User: What surface does my minibinder cover on this bacterial phospholipid/glycerol acyltransferase domain-containing protein?

Target: MCKALIQGLAGDGFSFWVGCANGVDRSFRKSLSESAYTDRVFVGCAFRGRVKALSNYGLSASVVVPEGLSPKAALRRRTLYLVKRSCMVILFPEDPYTGQWGRGSRLVFRAALDQLKPVFVICSSCLKGSDHYRVIGSCLYGAQGFWVVPHTISDGGPCDEEF

Starting binder: MINFAFLADKAGNPEFAERFEEFFRLLRRLRKMGREERRRRIREALREIERYFEAARRRGRPESSLLAQFREFLEELERE

Backbone model:
């Protein structure tokens, strides 16, 4: 499933920015490092110590935030940078143990909406649309999920119940 | 914590990457359009996708599953 998604998107000519965190980011970095597309993968780091970490599996990594930030501010800035560099976001938001969205996933989702980037959300729960985005259930290269497409900014006219 | 983002890389297929961005811009704006303009814009986008698939067939290349998915979205929205 993840391999087919990577192969399909790389075949379309996309490159991949990925975070340097543990958990699913690490699993995704491992999968990318085992693919034929490692020259299209970039690891964005908040901390210099993470650039040469063995858990990057030899992928190209760099610090993408200014020095002098607190650890939380650096992680937030790294996430905003990755979203800014991307034309769309693929998000695996659910914690494997609790099923709930973690702080990092919520930040990515919010940042993508604020920057008007579509998000393909791979999750087990149904997503509901809102006044700010449309949700379309779909299957992308075999991965079942939901496109979340932010609306352009609106002043809240008579049609506020659009989703 | 789960985050995954990627950048469209124009070096391999720049025209294709630009089309992805254009289609998502269209999807974002459809709710602001009048019904007649929405249908016109959808039909124009569908013709563009078909021209891309015709060119791909002439070069013996497979159709992009992502563009095929957008074709299906637009066809469904056209029927609304």
């Amino acid at each position: 499933m993840c391999k087919a998604l990577i192969q399909g998107l790389a075949g379309d000519g996309f490159s991949f920015w990925v975070g340097c965190a543990n958990g699913v980011d690490r699993s995704f970095r491992k999968s990318l490092s085992e693919s034929a597309y490692t020259d299209r993968v970039f690891v964005g780091c908040a901390f210099r110590g993470r650039v040469k970490a063995l858990s990057n599996y030899g992928l190209s990594a760099s610090v993408v935030v200014p020095e002098g930030l607190s650890p939380k501010a650096a992680l937030r800035r790294r996430t905003l940078y990755l979203v800014k560099r991307s034309c769309m976001v693929i998000l695996f938001p659910e914690d494997p143990y609790t099923g709930q969205w973690g702080r990092g996933s919520r930040l990515v989702f919010r940042a993508a909406l604020d920057q008007l980037k579509p998000v393909f959300v791979i999750c087990s729960s149904c997503l509901k649309g809102s006044d700010h985005y449309r949700v379309i259930g779909s299957c992308l290269y075999g991965a079942q999920g939901f496109w979340v497409v932010p609306h352009t900014i609106s002043d809240g006219g008579p049609c506020d119940e659009e989703f | 914590m789960i985050n995954f983002a990627f950048l469209a890389d124009k070096a391999g297929n720049p025209e294709f990457a630009e089309r992805f961005e254009e289609f998502f811009r269209l999807l974002r704006r459809l709710r602001k359009m009048g019904r007649e303009e929405r249908r016109r814009r959808i039909r124009e986008a569908l013709r563009e996708i078909e021209r891309y698939f015709e060119a791909a067939r002439r070069r013996g290349r497979p159709e992009s599953s992502l563009l095929a998915q957008f074709r299906e979205f637009l066809e469904e929205l056209e029927r609304e």

Expert: It covers a largely hydrophobic stretch of strands and loops. The binder's N-terminal strand pairs with the target's backbone at S15 and W17 on one side and C87 and I90 on the other, while its first and third helices cover the region around target F14 and W147. All structures and binding changes here come from computation on predicted interfaces, not from measurement.

User: With the starting design as the baseline, what do N3Q, F4D and Q69L do?

Expert: In the binder's strand, N3 touches target D25 and V108, and F4 lies against F16, F28 and I90. Q69, in the third helix, hydrogen-bonds to target S138, C139 and W147. The variant is predicted to bind worse. It has no reliable placement, but charge in a hydrophobic pocket and lost hydrogen bonds are plausible costs.

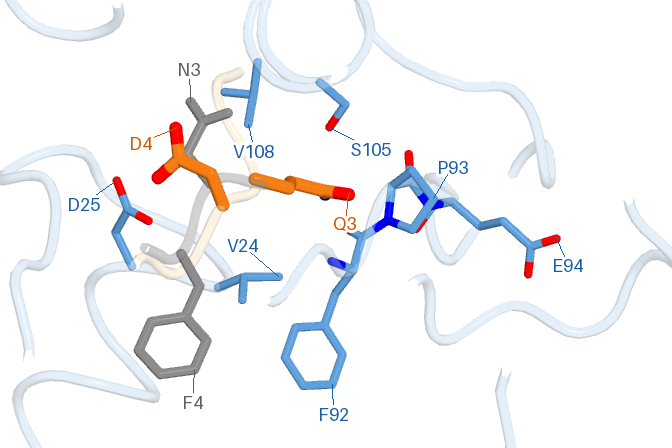
Binder F4D and N3Q, with old side chains gray and new ones orange, near target V24, D25, F92 and V108 in blue. Only one of the repeated predictions is pictured each time, with dashes for its possible hydrogen bonds; a bond that most other predictions lack is treated as absent in the text.

User: What about F4R, N13S and L66A?

Expert: Binder F4 fills that pocket, loop residue N13 grazes target D12, and third-helix L66 rests on target F14, L140 and W147. Predicted affinity falls. The pose is uncertain; burying arginine and shrinking leucine could both weaken the packing.

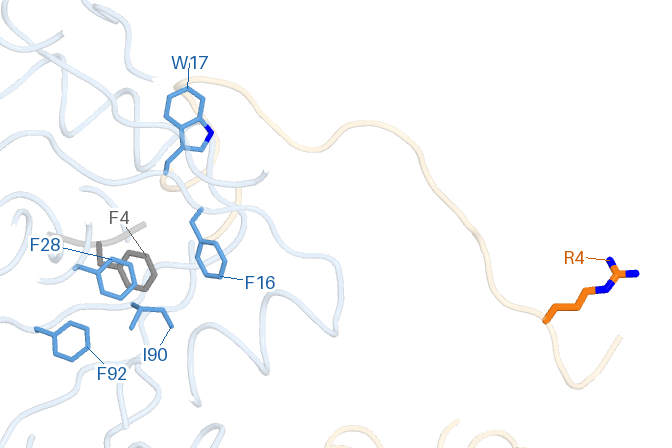
Binder F4R, overlaid on the baseline pose, with target F16, F28 and I90.

User: And F20M, L27Q and Q69E?

Expert: On the first helix, F20 touches target F14 and L27 touches target V149, while Q69 makes its hydrogen bonds. The calculation disfavors this variant and gives no dependable pose. Hydrophobic contact may suffer, and glutamate cannot donate hydrogen bonds as glutamine does.

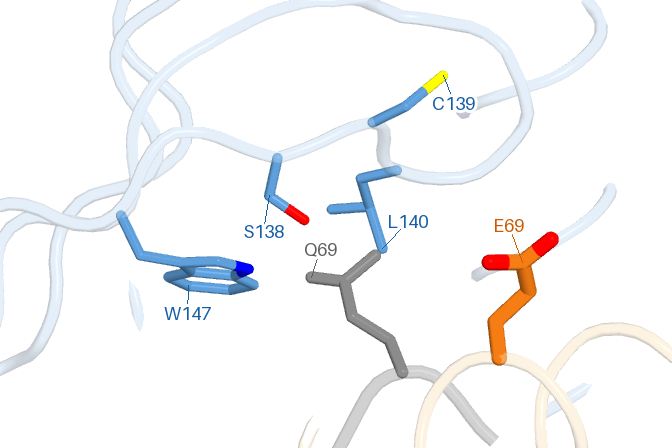
Binder Q69E, overlaid on the baseline pose, with target S138, C139 and W147.

User: How do N3S, A8R and R29M fare?

Expert: Binder N3 meets target D25 and V108, A8 follows the strand and touches target F14 and C87, and first-helix R29 has no lasting contact. Predicted affinity is about unchanged, so the baseline stays. S3 only brushes target I90 and V108, and neither R8 nor M29 finds a steady partner. The contacts don't explain why these losses cost so little.

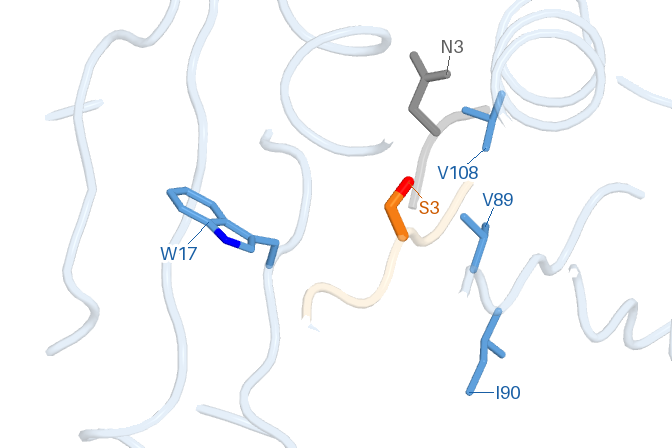
Binder N3S with target W17, I90 and V108.

User: What happens with F20A, F24E and R31L?

Expert: Along the first helix, F20 touches target F14, F24 lies on target P118 and W147, and R31 meets target H151. The predicted effect is negative. No clear pose emerges, though removing two aromatic rings probably leaves this hydrophobic surface poorly covered.

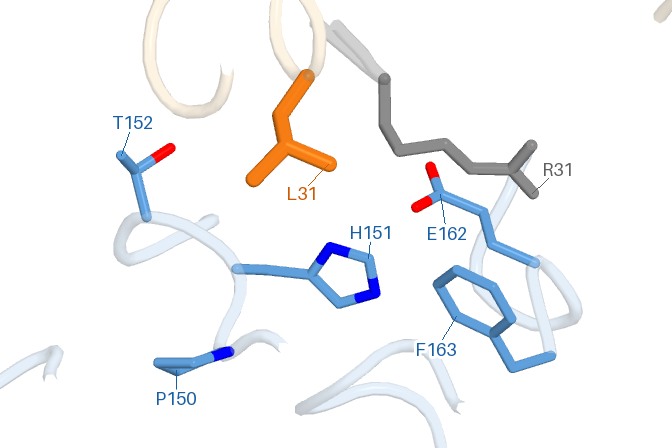
Binder R31L, overlaid on the baseline pose, with target P150, H151 and T152.

User: And R28E, R29E and R31K?

Expert: Binder R28 hydrogen-bonds to the backbone of target L116 and touches P150, R29 is unengaged, and R31 meets target H151. This variant is inferior by the score. Its placement is unresolved, so losing the long reach and hydrogen bond of R28 is only a possible cause.

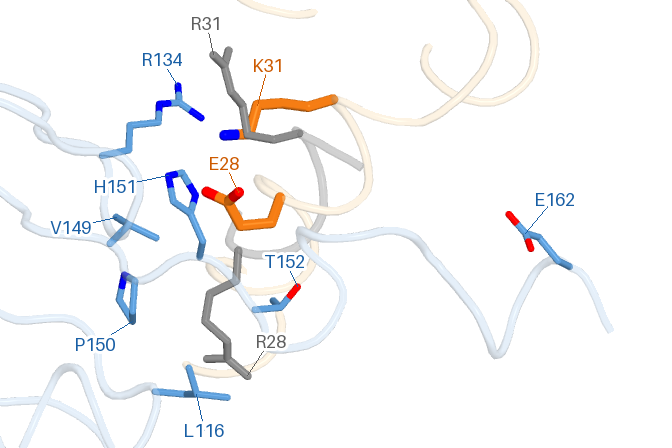
Binder R28E and R31K with target L116, P150 and H151.

User: What about F16Y, Q69E and F73Q?

Expert: The binder's first-helix F16 touches target D12, Q69 bonds around target S138, and third-helix F73 covers target I136, S138 and W147. Predicted affinity drops. New contacts can't be assigned, but all three replacements add polarity, which may be costly to bury.

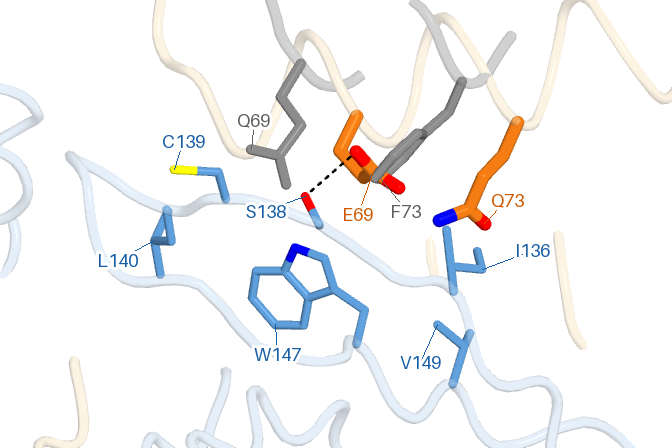
Binder Q69E and F73Q with target I136, S138 and W147.

User: What do I2A, N3Q and F4L do?

Expert: Binder I2 contacts target V24, F92 and S105, N3 contacts target D25 and V108, and F4 occupies its pocket. The predicted effect is roughly neutral, and the baseline stays. The strand appears to slip by one residue: Q3 inherits the partners of I2, L4 inherits those of N3, and A2 meets target G104. That rearrangement may offset the lost contacts.

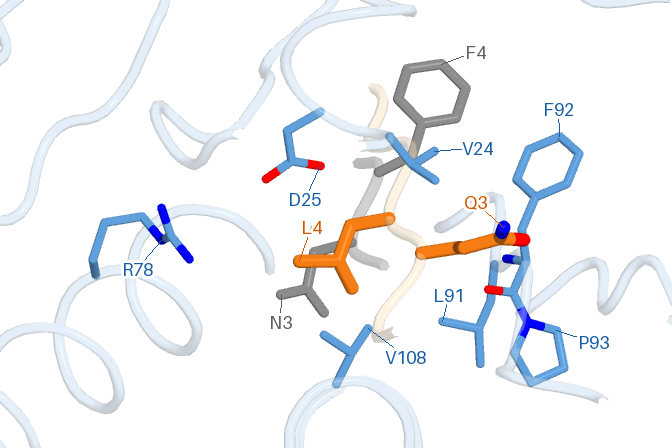
Binder F4L and N3Q with target V24, D25, F92 and V108.

User: And F4I, F20W and L66Y?

Expert: Binder F4 sits in its pocket, while F20 and L66 both touch target F14. The variant is predicted to bind worse, with no trustworthy pose. The larger side chains may crowd target F14, so hydrophobicity alone seems insufficient.

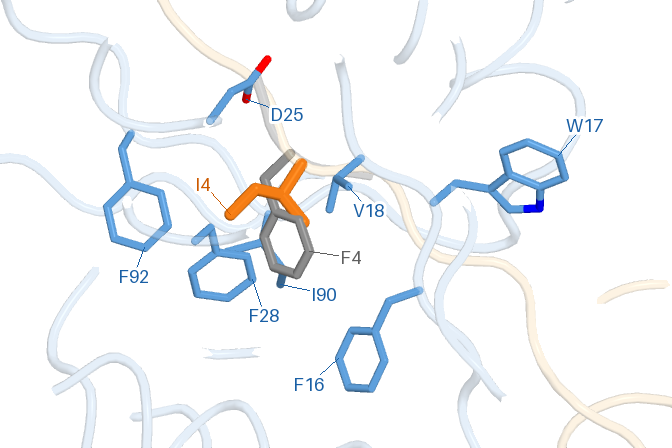
Binder F4I with target F16, V18, F28 and I90.

User: How about F6L, L7E and A8F?

Expert: Binder F6 sits among target L9, F14, F16, M88 and I90. Its strand neighbor L7 touches target W17, R85 and S86, and A8 touches target F14 and C87. Predicted affinity rises sharply, and this variant becomes the baseline. L6 keeps the pocket and adds a backbone hydrogen bond with target M88. E7 forms a salt bridge with target R85 and a hydrogen bond to W17, while F8 offers a larger surface to alanine's former partners. Charge matching and better strand pairing probably help, though no replacement is isolated.

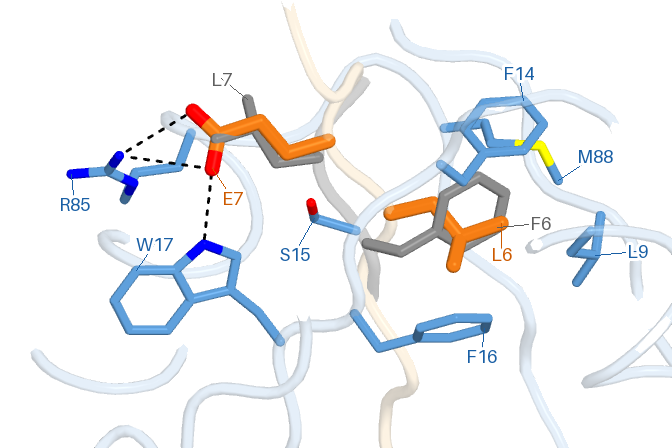
Binder F6L and L7E with target F14, W17, R85 and M88.

User: From that baseline, what do N13L, F16I and L27M do?

Expert: Binder N13 grazes target D12, F16 rests on target D12 and F14, and L27 touches target V149. The calculation strongly disfavors the variant. L13 settles against target D12, but I16 and M27 make only faint contact, and binder F20 and F24 exchange some partners. The first helix likely sits less snugly.

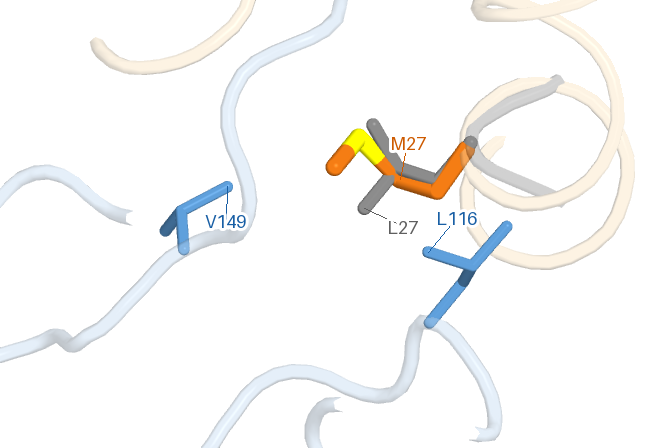
Binder L27M with target L116 and V149.

User: And E7Q, F20L and R31S?

Expert: Binder E7 bonds to target S15, W17 and R85. F20 now covers target F14, C87 and M88, and R31 reaches target H151 and the D131 backbone. The variant is predicted to bind far worse. Q7 loses the salt bridge and hydrogen bonds, L20 retains only target F14, and S31 hardly reaches the target. Lost charge pairing and shorter side chains may both contribute.

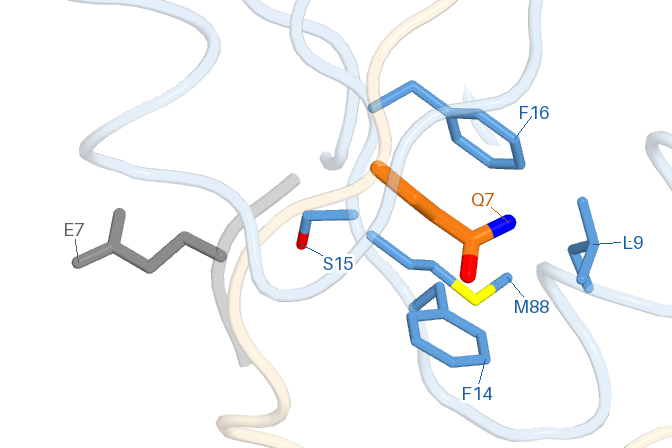
Binder E7Q with target F14, S15 and F16.

User: What about F4L, F16A and F20L?

Expert: In this baseline, binder F4 contacts target F16, V18, F28, L32 and I90, while binder F16 and F20 both lie against target F14. The predicted effect is strongly negative. L4 keeps target F16, F28 and I90, but A16 leaves target F14, and L20 loses target C87 and M88. Thinning the aromatic cluster is a likely cause.

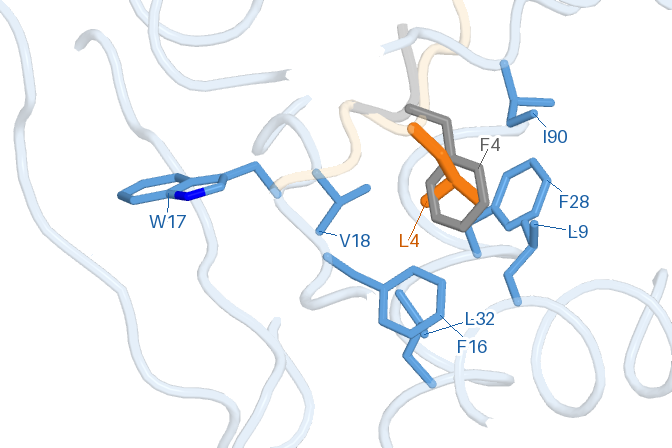
Binder F4L with target F16, V18, F28, L32 and I90.

User: And F4L with S65N and F73I?

Expert: Binder F4 starts in the same pocket; on the third helix, S65 touches target Y141 and F73 touches target I136. This variant is superior by the score and becomes the baseline. N65 adds hydrogen bonds with target Y141, plausibly the gain, while I73 retains I136 and L4 packs as in the previous variant. Since both variants carry F4L, the earlier drop more likely reflects F16A and F20L.

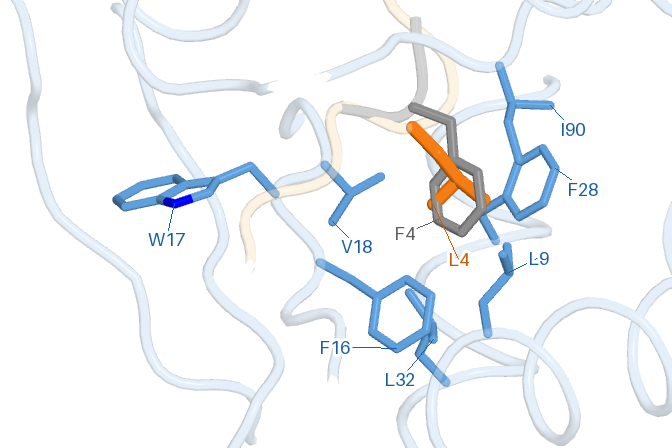
Binder F4L amid target F16, F28 and I90.

User: How do R25H, R29N and L66M fare?

Expert: On the first helix, R25 has no stable partner and R29 skims target T152. L66 contacts target F14, L140 and W147. Predicted affinity falls. H25 and N29 are unengaged, while M66 trades target L140 and W147 for M88, and binder F16 loses its packing. Leucine's branched shape may suit this site better.

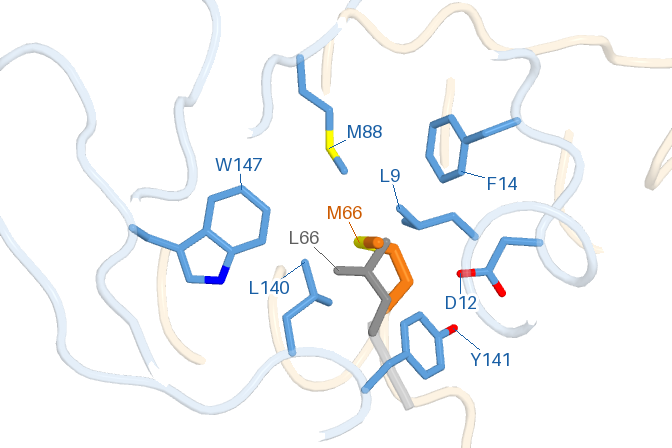
Binder L66M with target F14, M88, L140 and W147.

User: What about M1G, I2A and Q69N?

Expert: Binder M1 makes glancing contacts, including target V24 and D25. I2 now touches target L82 and V108, and Q69 bonds only to target S138. The calculation favors this variant, making it the baseline. G1 remains loosely engaged, but A2 pairs with the backbone of target F92 and touches F28. N69 hydrogen-bonds to target S138, C139 and W147 and touches L140. The smaller residues may let the strand seat more closely, and the shorter amide seems to fit its partners better.

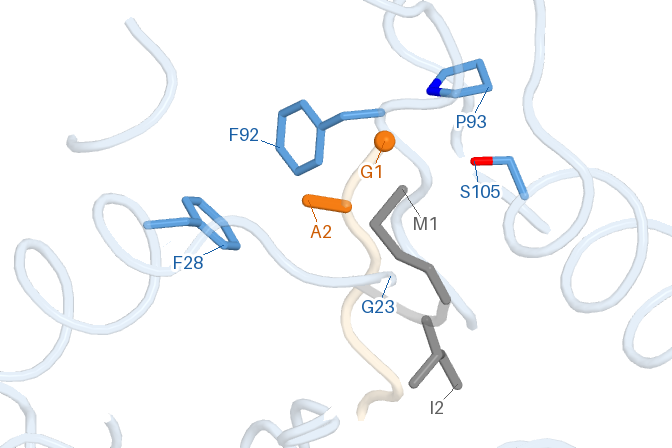
Binder I2A and M1G with target F28, F92, P93 and S105.

User: Which design is best overall?

Expert: That variant, carrying M1G, I2A, F4L, F6L, L7E, A8F, S65N, Q69N and F73I. It is predicted to bind far better than the start, with a confidently modelled interface.

Final binder: GANLALEFDKAGNPEFAERFEEFFRLLRRLRKMGREERRRRIREALREIERYFEAARRRGRPESNLLANFREILEELERE

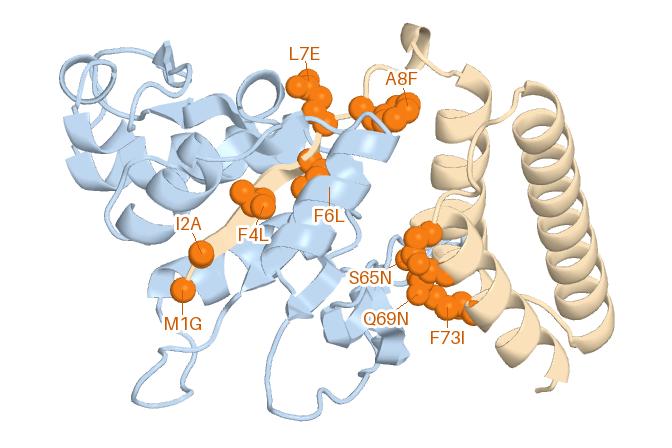
The final complex, with the target pale blue, the binder pale orange and side chains that differ from the start as orange spheres.

User: What does this target want from a binder?

Expert: Replacements come in groups, so single-position preferences are inferences. The predictions favor a backbone-paired strand with small residues at binder positions 1 and 2, leucines at 4 and 6 in the hydrophobic pockets, and glutamate at 7 facing target R85 and W17.

Around target F14, they favor phenylalanines at binder 8, 16 and 20 and leucine at 66. Binder F24, L27 and I73 extend the hydrophobic cover, R28 and R31 reach the target's backbone, and asparagines at 65 and 69 supply hydrogen bonds.

The predictions argue against charge at binder 4 or 24, leucine or glutamate at 69, neutralizing E7 to glutamine, replacing R28 or R31, and reshaping F16, F20, L27 or L66, even with other hydrophobic side chains.